A helix glutamate, close to a phenylalanine on a neighbouring strand, marks the binding site on this target, a RelE/ParE family toxin of a type II toxin-antitoxin system from Verrucomicrobiota. The binder is an antibody Fv. All structures and binding outcomes here are computational estimates, and none has been measured.

Target sequence: MGWKVVFSPRSESDLQKIVSYIAKDDSAAAIRFAERLISRAESLADAPESGPLLPGRRNTRFLPVRAYLIIFRPDERQRTVRILRFWHSARRTRPTQ

Starting binder: VH: QVQLVQSGGGVVQPRRSLRLSCAASGFPFRFSRMHWVRQAPGKGLEWVAVIGLNSDTTYYADSVKGRFTVSRDNSKNTLYLQMNSLRAEDTSVYYCARAQVLGDSDSSGPAYLSTWGQGTLVTVSS VL: QPVLTQPPSASGSPGQRVTISCSGSSSNIGSNYVNWYQQLPGTAPKLLIYSNNKRPSGVPDRFSGSKSGTSASLAISGLQSEDEAVYYCAALDSSSDYYIVFGGGTKLTVL

This is the structural model for those sequences.
Amino acid sequence: MGWKVVFSPRSESDLQKIVSYIAKDDSAAAIRFAERLISRAESLADAPESGPLLPGRRNTRFLPVRAYLIIFRPDERQRTVRILRFWHSARRTRPTQ
Amino acid sequence: QVQLVQSGGGVVQPRRSLRLSCAASGFPFRFSRMHWVRQAPGKGLEWVAVIGLNSDTTYYADSVKGRFTVSRDNSKNTLYLQMNSLRAEDTSVYYCARAQVLGDSDSSGPAYLSTWGQGTLVTVSS
Amino acid sequence: QPVLTQPPSASGSPGQRVTISCSGSSSNIGSNYVNWYQQLPGTAPKLLIYSNNKRPSGVPDRFSGSKSGTSASLAISGLQSEDEAVYYCAALDSSSDYYIVFGGGTKLTVL
């Protein structure tokens, strides 16, 4: 009866782009960082309501990992945590004051 | 070079099992969505299964649901298809394939099968 | 039965232009990008066209794709004997982000 972590299609796209971007300079670092992102996301199976709520969205939370945010939504009916995005936090620093 | 090398096919009797393997190289397998597609002799392509980044993200065609299990071993860069309770209609060449992201699109995730394995024949015959 | 409808065969002479149609519904072609795969005799399928009309590296520009409404078309100009193959259209189904539907395939014969 544990929770499952499911990666949305868009989050898979985000990961592939992050790996490609970092691998231009350092392939090993790209793989290590992408592994950290996935490992952090998978840990949400044990704590599906971790992290703060994302303002302006219902039932959507985020966790920071270095320069990125893991944006996710727990679904109690299906007992799944849906990973929605891996979002670069510099985009969040744009005028959202 | 990007490659998918398949193994594990053969001739088996009905109700028996086989496991197919698909070894990947030349791309970051850990972060790739992977598919199985089959082709019965003289017939077209039929989608069979997909696995996302982890084992909890799996989906199956109705024709194989409950009998086939897709899995992956990211430490060995290998995709698997466990085929149980085999039937004559499962006789096909089985292909593994890598799904890739469509450029800068905001649409669905990896949607096109950019790299295919060479295919593995499974014959189910009494 | 394949979900997407293609003619079972097509033919043309060297140097001619051939088109291959692919008909679907609002839940697949109507809502999603169309991809085309080429399967040469005795080989695995190969990606030929993606995102309706884009070519991967190494695919000649005499191959082109288009989409309108719930239908798609593959055009092959300057037909060559090595183009003799089976061609499949494919798309995701809107009922699932993971479920791929294929056409039945069109066997192209070069006369």
């Amino acid at each position: 009866m544990g929770w499952k972590v499911v990666f949305s299609p868009r989050s898979e796209s985000d990961l592939q782009k992050i790996v490609s971007y970092i691998a231009k300079d350092d392939s090993a670092a790209a793989i290590r960082f992408a592994e950290r992102l996935i490992s952090r996301a998978e840990s949400l199976a044990d704590a599906p309501e971790s992290g703060p709520l994302l303002p302006g969205r219902r039932n959507t939370r985020f966790l920071p990992v270095r320069a990125y945010l893991i944006i996710f939504r727990p679904d109690e009916r299906q007992r799944t945590v849906r990973i929605l995005r891996f979002w670069h936090s510099a985009r969040r620093t744009r005028p959202t004051q | 070079q990007v490659q998918l090398v398949q193994s594990g096919g053969g001739v088996v009797q009905p109700r028996r099992s086989l496991r197919l393997s698909c070894a990947a190289s030349g791309f970051p397998f850990r972060f790739s969505r992977m598919h199985w597609v089959r082709q019965a002799p003289g017939k077209g392509l039929e989608w069979v299964a997909v696995i996302g980044l982890n084992s909890d993200t799996t989906y199956y065609a109705d024709s194989v649901k409950g009998r086939f299990t897709v899995s992956r071993d990211n430490s060995k860069n290998t995709l698997y298809l466990q085929m149980n309770s085999l039937r004559a209609e499962d006789t096909s060449v089985y292909y593994c394939a890598r799904a890739q992201v469509l450029g800068d699109s905001d649409s669905s995730g990896p949607a096109y099968l950019s790299t295919w394995g060479q295919g593995t024949l499974v014959t189910v015959s009494s | 039965q394949p979900v997407l409808t293609q003619p079972p065969s097509a033919s043309g002479s060297p140097g001619q232009r051939v088109t291959i149609s692919c008909s679907g519904s609002s839940s697949n072609i109507g809502s999603n990008y169309v991809n085309w795969y080429q399967q040469l005799p005795g080989t695995a399928p190969k990606l030929l066209i993606y995102s309706n009309n884009k070519r991967p590296s190494g695919v000649p520009d005499r191959f082109s794709g288009s989409k309108s409404g719930t239908s798609a078309s593959l055009a092959i100009s300057g037909l060559q004997s090595e183009d003799e193959a089976v061609y499949y259209c494919a798309a995701l189904d809107s009922s699932s982000d993971y479920y791929i539907v294929f056409g039945g395939g069109t066997k192209l014969t070069v006369l």

Numbering runs sequentially along each chain. Binder residues are labelled VH or VL, and unlabelled residues are the target's. Each design is compared with the parent sequence, the best found up to that point.

## Design 1

Problem: VH Asp56, in CDR-H2, packs against Lys4. With tyrosine in its place, does the binder hold the target any differently?

Solution: Yes, it is predicted to hold on better, and the mutation is kept. The ring still meets Lys4, perhaps offering its long side chain more surface. VH Asn54 gains a hydrogen bond to Glu42, while VH Arg30 loses its salt bridge there.

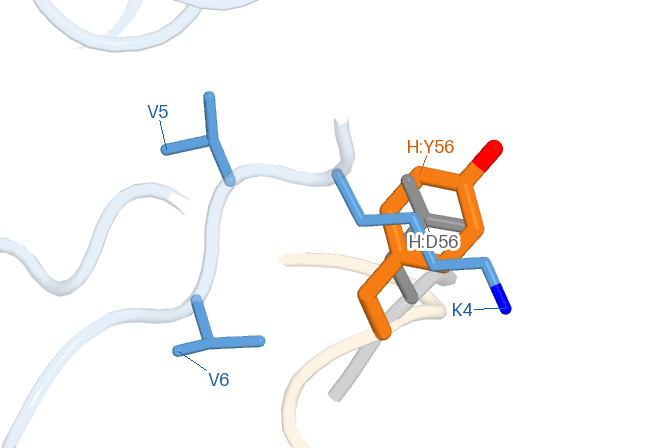
Tyrosine in place of VH Asp56 near Lys4, Val5 and Val6, with the old side chain gray, the new orange and target residues blue. Only one of the repeated predictions is pictured each time, with dashes for its possible hydrogen bonds; some don't hold up in repeat predictions, and the text doesn't count them.

## Design 2

Problem: VH Pro110, in CDR-H3, grazes Pro9 and Ser13. With lysine in its place, how does binding compare with the parent sequence?

Solution: Predicted binding is worse. The lysine finds no steady partner, VH Leu53 loses contacts with Glu12 and Leu15, and VH Arg30 trades Glu35 for Glu42. Proline's rigidity may help shape the loop.

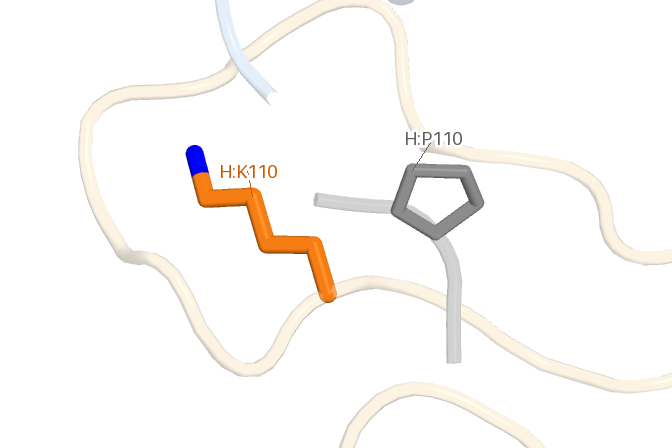
Lysine in place of VH Pro110, with the old binder overlaid on the new pose and no target residue close enough to draw.

## Design 3

Problem: VH Phe31, in CDR-H1, packs against Val19, Ile31, Ala34, Glu35 and Ile38. VH Asn54, in CDR-H2, touches Phe7 and hydrogen-bonds to Glu42 and the Val5 backbone. What happens to affinity with tryptophan in place of VH Phe31 and phenylalanine in place of VH Asn54?

Solution: Predicted affinity falls. The tryptophan keeps the same packing partners, but the phenylalanine gives up the hydrogen bonds to lie against Phe7, Glu12 and Ile38, and the pose shifts. Lost polar anchoring is a plausible cause, though neither mutation is isolated.

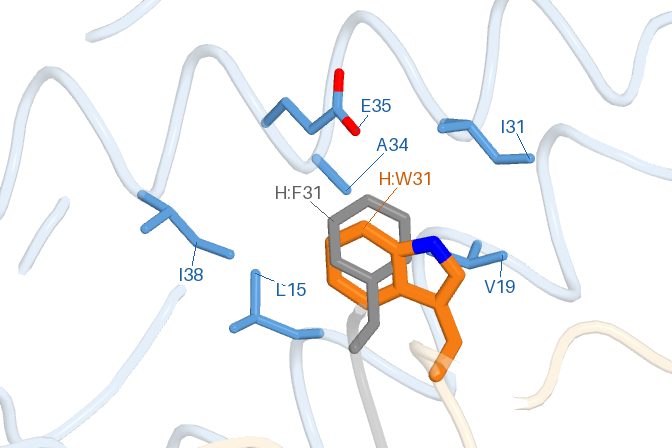
Tryptophan in place of VH Phe31, among Leu15, Val19, Ile31, Ala34, Glu35 and Ile38.

## Design 4

Problem: VH Ser108, in CDR-H3, has no steady target contact. Predict how glycine in its place affects complex formation.

Solution: Complex formation is predicted to be about the same, so the parent sequence stays. Glycine only brushes Lys17, and the serine apparently contributes little.

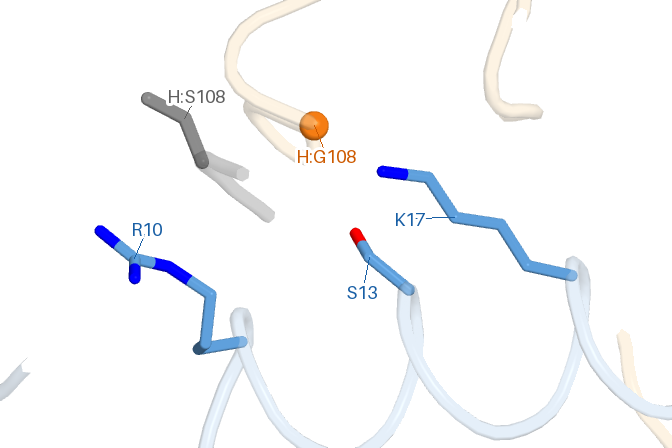
Glycine in place of VH Ser108, with Arg10, Ser13 and Lys17.

## Design 5

Problem: VH Ser107 grazes Arg10, while VL Tyr98, in CDR-L3, packs on Pro9 and hydrogen-bonds to the Phe7 backbone. Would aspartate in place of each be preferred over the parent sequence?

Solution: Yes, it is predicted to bind better, and both mutations are kept. VL Asp98 stays against Pro9 and forms a salt bridge with Arg82, while VH Asp107 has no steady contact. The new charge pair is a likely reason, but the mutations are not tested separately.

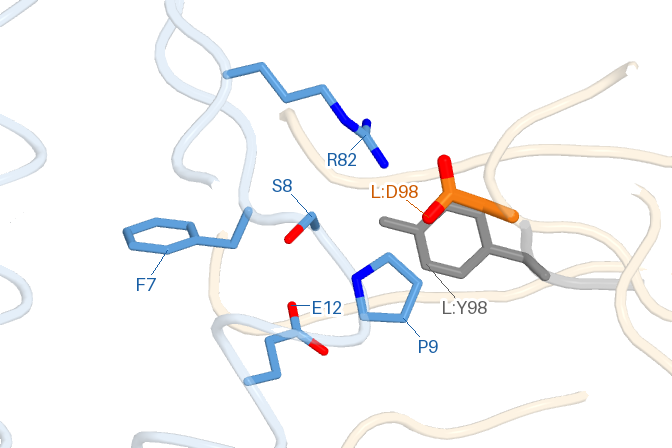
Aspartate in place of VL Tyr98, with Phe7, Ser8, Pro9, Glu12 and Arg82.

## Design 6

Problem: VH Ser32, in CDR-H1, lightly touches Gln16, and VH Pro110 now has no steady contact. With asparagine in place of VH Ser32 and aspartate in place of VH Pro110, does the binder's hold change?

Solution: Yes, its predicted hold weakens. The contacts are essentially unchanged and do not explain this, although losing the proline again fits a role in loop shape.

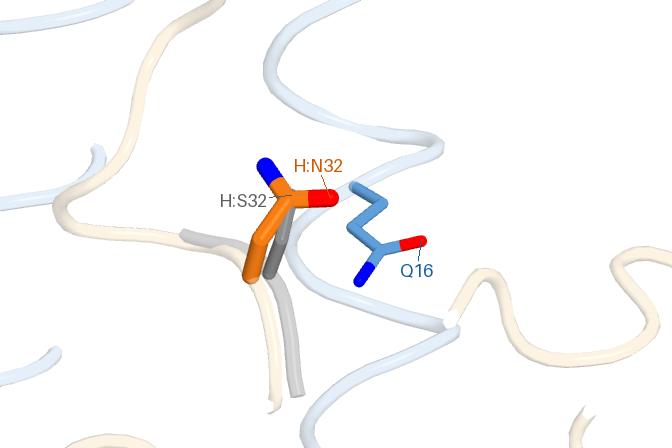
Asparagine in place of VH Ser32, beside Gln16.

## Design 7

Problem: VH Gly52, in CDR-H2, skims Glu12, and VL Asp98 contacts Pro9 and Arg82. With lysine in place of VH Gly52 and glutamate in place of VL Asp98, how does binding compare?

Solution: Predicted binding is far worse. The lysine bonds to Glu12 and the Phe7 backbone, but the glutamate hardly reaches Arg82, and VH Phe31 and VH Leu53 lose backbone hydrogen bonds. Crowding at the former glycine, a poorly placed longer acid, or both may be responsible.

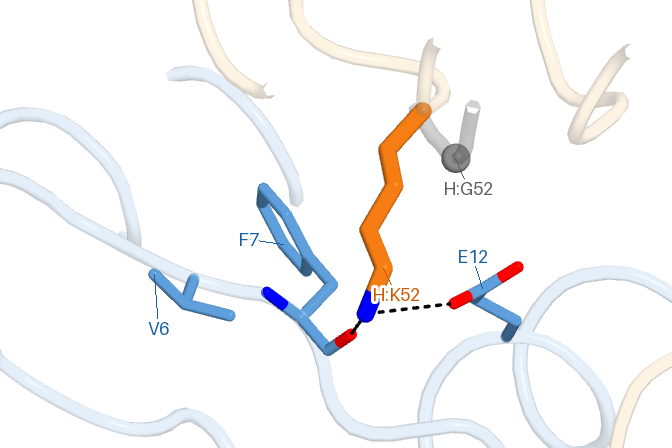
Lysine in place of VH Gly52, with Val6, Phe7 and Glu12.

## Design 8

Problem: Neither VH Ser55, in CDR-H2, nor VL Tyr99, in CDR-L3, steadily touches the target. What happens to affinity with glutamate in place of VH Ser55 and arginine in place of VL Tyr99?

Solution: Predicted affinity rises, and both mutations are kept. Neither new residue makes a steady contact, so the contacts leave the gain unexplained.

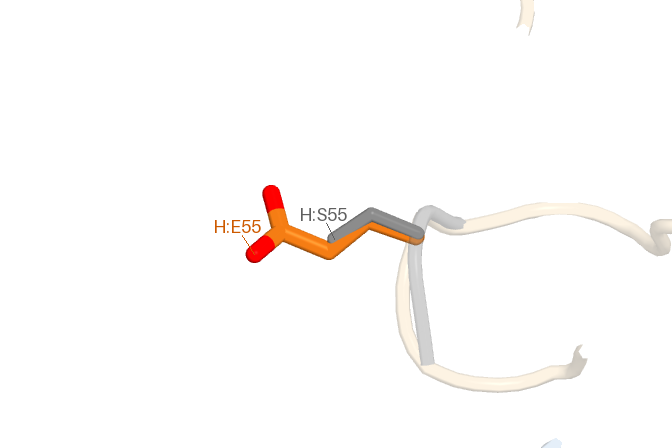
Glutamate in place of VH Ser55, with no target residue close enough to draw.

## Design 9

Problem: VH Asn54 contacts Val5, Phe7 and Glu42, and VH Asp106, in CDR-H3, grazes Arg10. Predict how tryptophan in place of each affects complex formation.

Solution: Complex formation is predicted to be strongly disfavoured. VH Trp54 packs against Phe7, Glu12, Leu15 and Ile38 without the asparagine's hydrogen bonds, while VH Trp106 only brushes Lys17, Ile18 and Arg91. The pose shifts, as in Design 3, suggesting that a large ring fits poorly here, though both designs carry a second mutation.

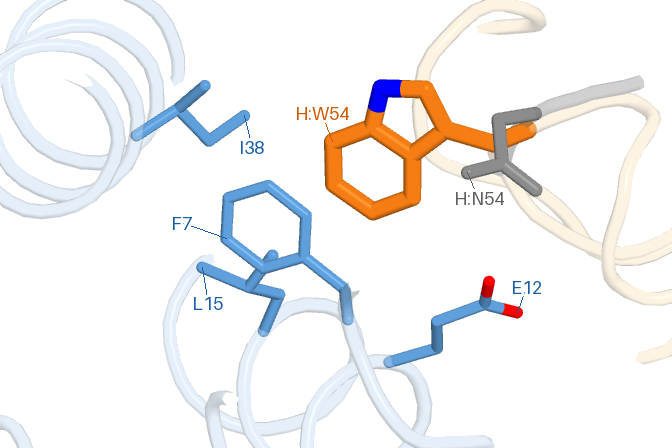
Tryptophan in place of VH Asn54 near Phe7, Glu12, Leu15 and Ile38, with the old binder overlaid on the new pose.

## Design 10

Problem: VH Ser108 and VH Ala111, in CDR-H3, lack steady target contacts. Would threonine in place of each be preferred?

Solution: No, predicted binding is comparable, and the parent sequence stays. VH Thr108 just reaches Arg10 and VH Thr111 has no steady partner, so both seem peripheral.

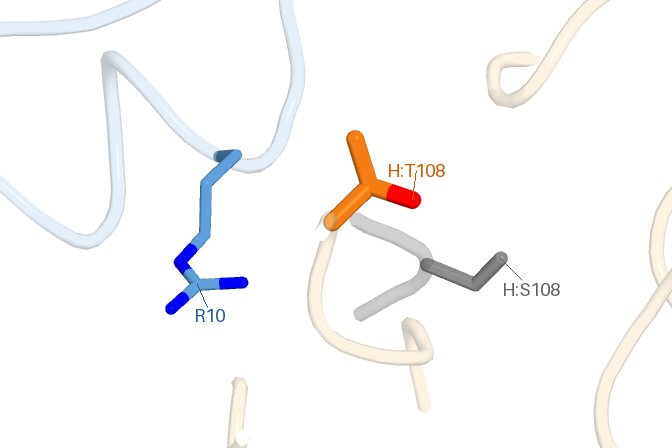
Threonine in place of VH Ser108, near Arg10.

## Design 11

Problem: VL Tyr33, in CDR-L1, makes no steady target contact. With aspartate in its place, does the binder hold on differently?

Solution: Not really. The predicted hold is similar, and the mutation is dropped. The aspartate also lacks a partner, and VH Arg33 loses its hydrogen bond to the Phe7 backbone at no apparent cost.

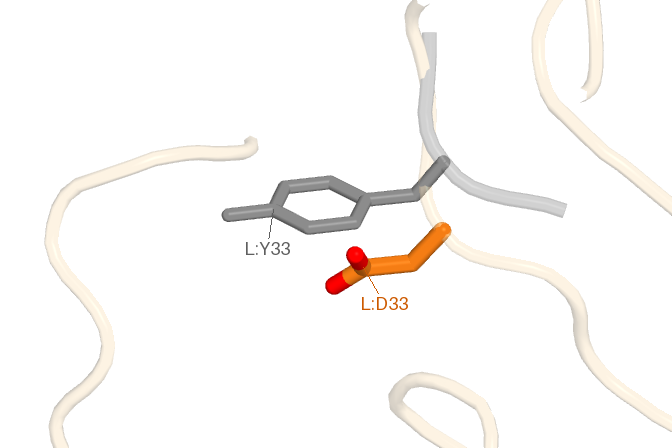
Aspartate in place of VL Tyr33, with no target residue close enough to draw.

## Design 12

Problem: VH Phe31 packs against Leu15, Val19, Ile31, Ala34 and Ile38, and its backbone bonds to Gln16. VH Tyr59, in CDR-H2, grazes Val6 and Arg82. With histidine in place of VH Phe31 and arginine in place of VH Tyr59, how does binding compare?

Solution: Predicted binding is comparable, and neither mutation is kept. The histidine retains only Ala34 but hydrogen-bonds to Glu35, while the arginine sits near the like-charged Arg82. The new bond, with added contacts from VH Val101 to Gln16 and VH Pro110 to Pro9, may offset the lost packing.

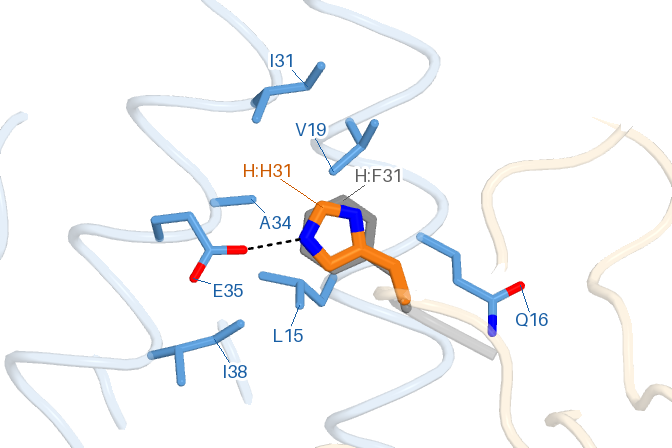
Histidine in place of VH Phe31, with Leu15, Gln16, Val19, Ile31, Ala34, Glu35 and Ile38.

## Design 13

Problem: VH Arg33, in CDR-H1, forms a salt bridge with Glu12, packs against it and Pro9, and hydrogen-bonds to the Phe7 backbone. What happens to affinity with lysine in its place?

Solution: Predicted affinity falls sharply. Lysine keeps only the salt bridge, and VL Asp98 loses its pairing with Arg82 and lies near the like-charged Glu12. Charge alone seems insufficient: arginine's flat guanidinium group can pack and bond in several directions at once.

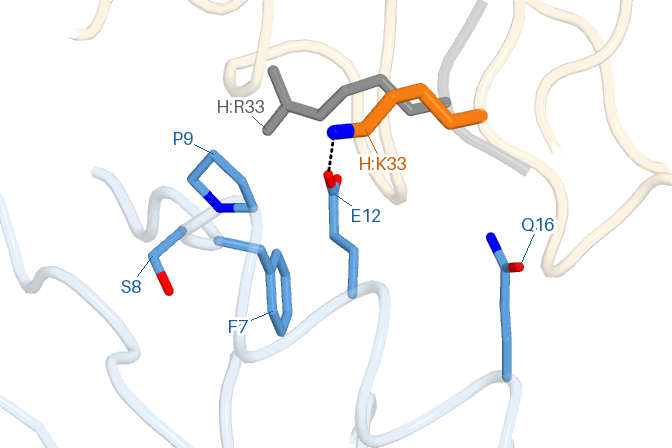
Lysine in place of VH Arg33, with Phe7, Ser8, Pro9, Glu12 and Gln16.

## Design 14

Problem: VH Ser32 lightly touches Gln16. Predict how tyrosine in its place affects complex formation.

Solution: Complex formation is predicted to be disfavoured. The ring packs on Gln16 and VH Asp106 pairs with Lys17, but VH Arg33 loses its packing on Glu12 and VL Asp98 its salt bridge to Arg82. Extra bulk here may unsettle the neighbouring arginine.

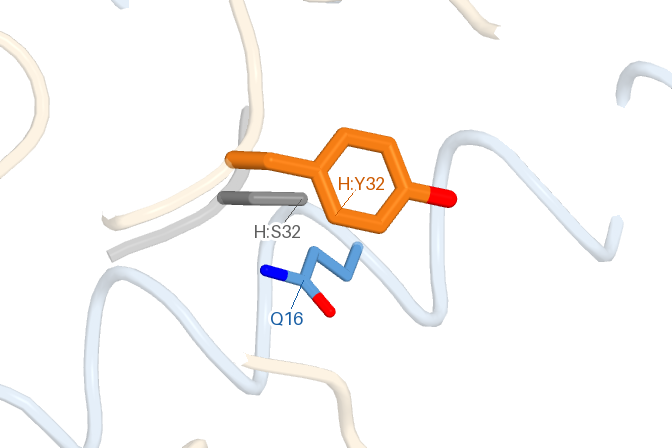
Tyrosine in place of VH Ser32, beside Gln16.

## Design 15

Problem: VH Ser105, in CDR-H3, has no steady target contact. Would aspartate in its place be preferred?

Solution: No, neither is predicted to bind better, so the serine stays. The aspartate gains a backbone hydrogen bond to Lys17 but no salt bridge, which apparently adds little.

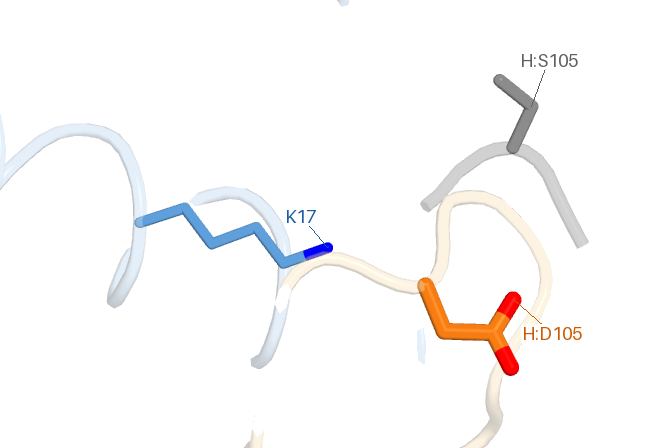
Aspartate in place of VH Ser105 near Lys17, with the old binder overlaid on the new pose.

## Design 16

Problem: VH Gly103, in CDR-H3, brushes Lys17. With aspartate in its place, does the binder's hold change?

Solution: Not really. The predicted hold is about the same, and the mutation is dropped. The aspartate still only brushes Lys17. New backbone bonds from VH Val101 to Gln16 and VH Asp104 to Lys17 may balance the lost bond between VH Arg33 and Phe7.

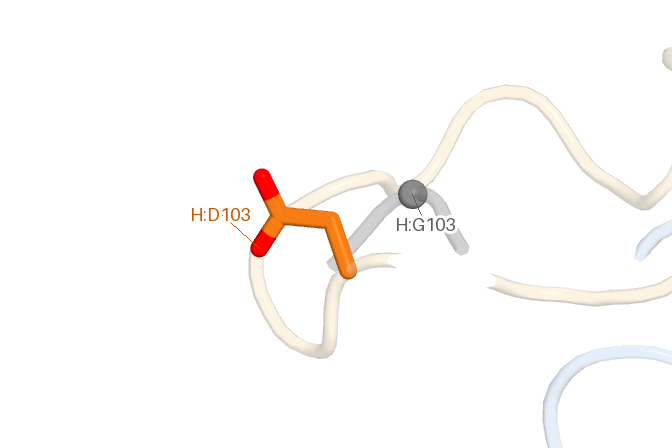
Aspartate in place of VH Gly103, with the old binder overlaid on the new pose and no target residue close enough to draw.

## What the target wants

Design 8 is the best overall, carrying VH Glu55, VH Tyr56, VH Asp107, VL Asp98 and VL Arg99. It is predicted to bind far better than the starting binder, with a confidently modelled interface.

Final binder: VH: QVQLVQSGGGVVQPRRSLRLSCAASGFPFRFSRMHWVRQAPGKGLEWVAVIGLNEYTTYYADSVKGRFTVSRDNSKNTLYLQMNSLRAEDTSVYYCARAQVLGDSDDSGPAYLSTWGQGTLVTVSS VL: QPVLTQPPSASGSPGQRVTISCSGSSSNIGSNYVNWYQQLPGTAPKLLIYSNNKRPSGVPDRFSGSKSGTSASLAISGLQSEDEAVYYCAALDSSSDDRIVFGGGTKLTVL

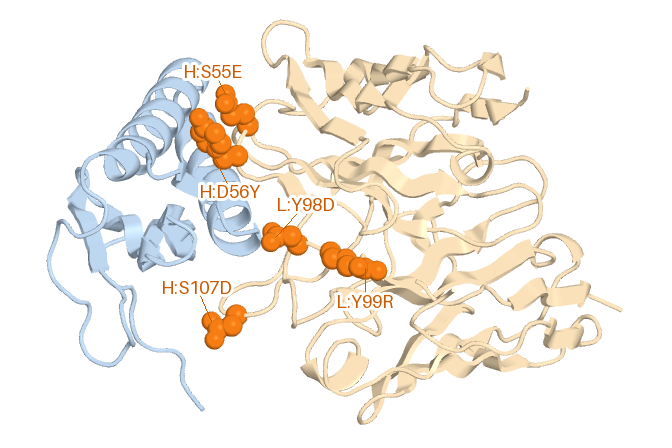
The final complex, with the target pale blue, the binder pale orange and side chains that differ from the start as orange spheres.

The predictions favour arginine at VH 33, engaging Glu12, Pro9 and the Phe7 backbone. Around it, they favour aspartate at VL 98 for Arg82, a small hydrogen-bonding residue at VH 54 for Val5 and Glu42, and tyrosine at VH 56 against Lys4. VH Phe31 and VH Leu53 cover the nonpolar surface around Leu15 and Ile38, although histidine at VH 31 is tolerated alongside a second mutation. VH Arg30 pairs with Glu35, and VH Thr57 contacts Phe7.

The predictions argue against lysine at VH 33 or VH 110, and against tyrosine at VH 32. On the weaker evidence of paired mutations, they also disfavour large rings at VH 54, and lysine at VH 52 combined with glutamate at VL 98. Small changes at VH 103, VH 105, VH 108 and VH 111 make little predicted difference.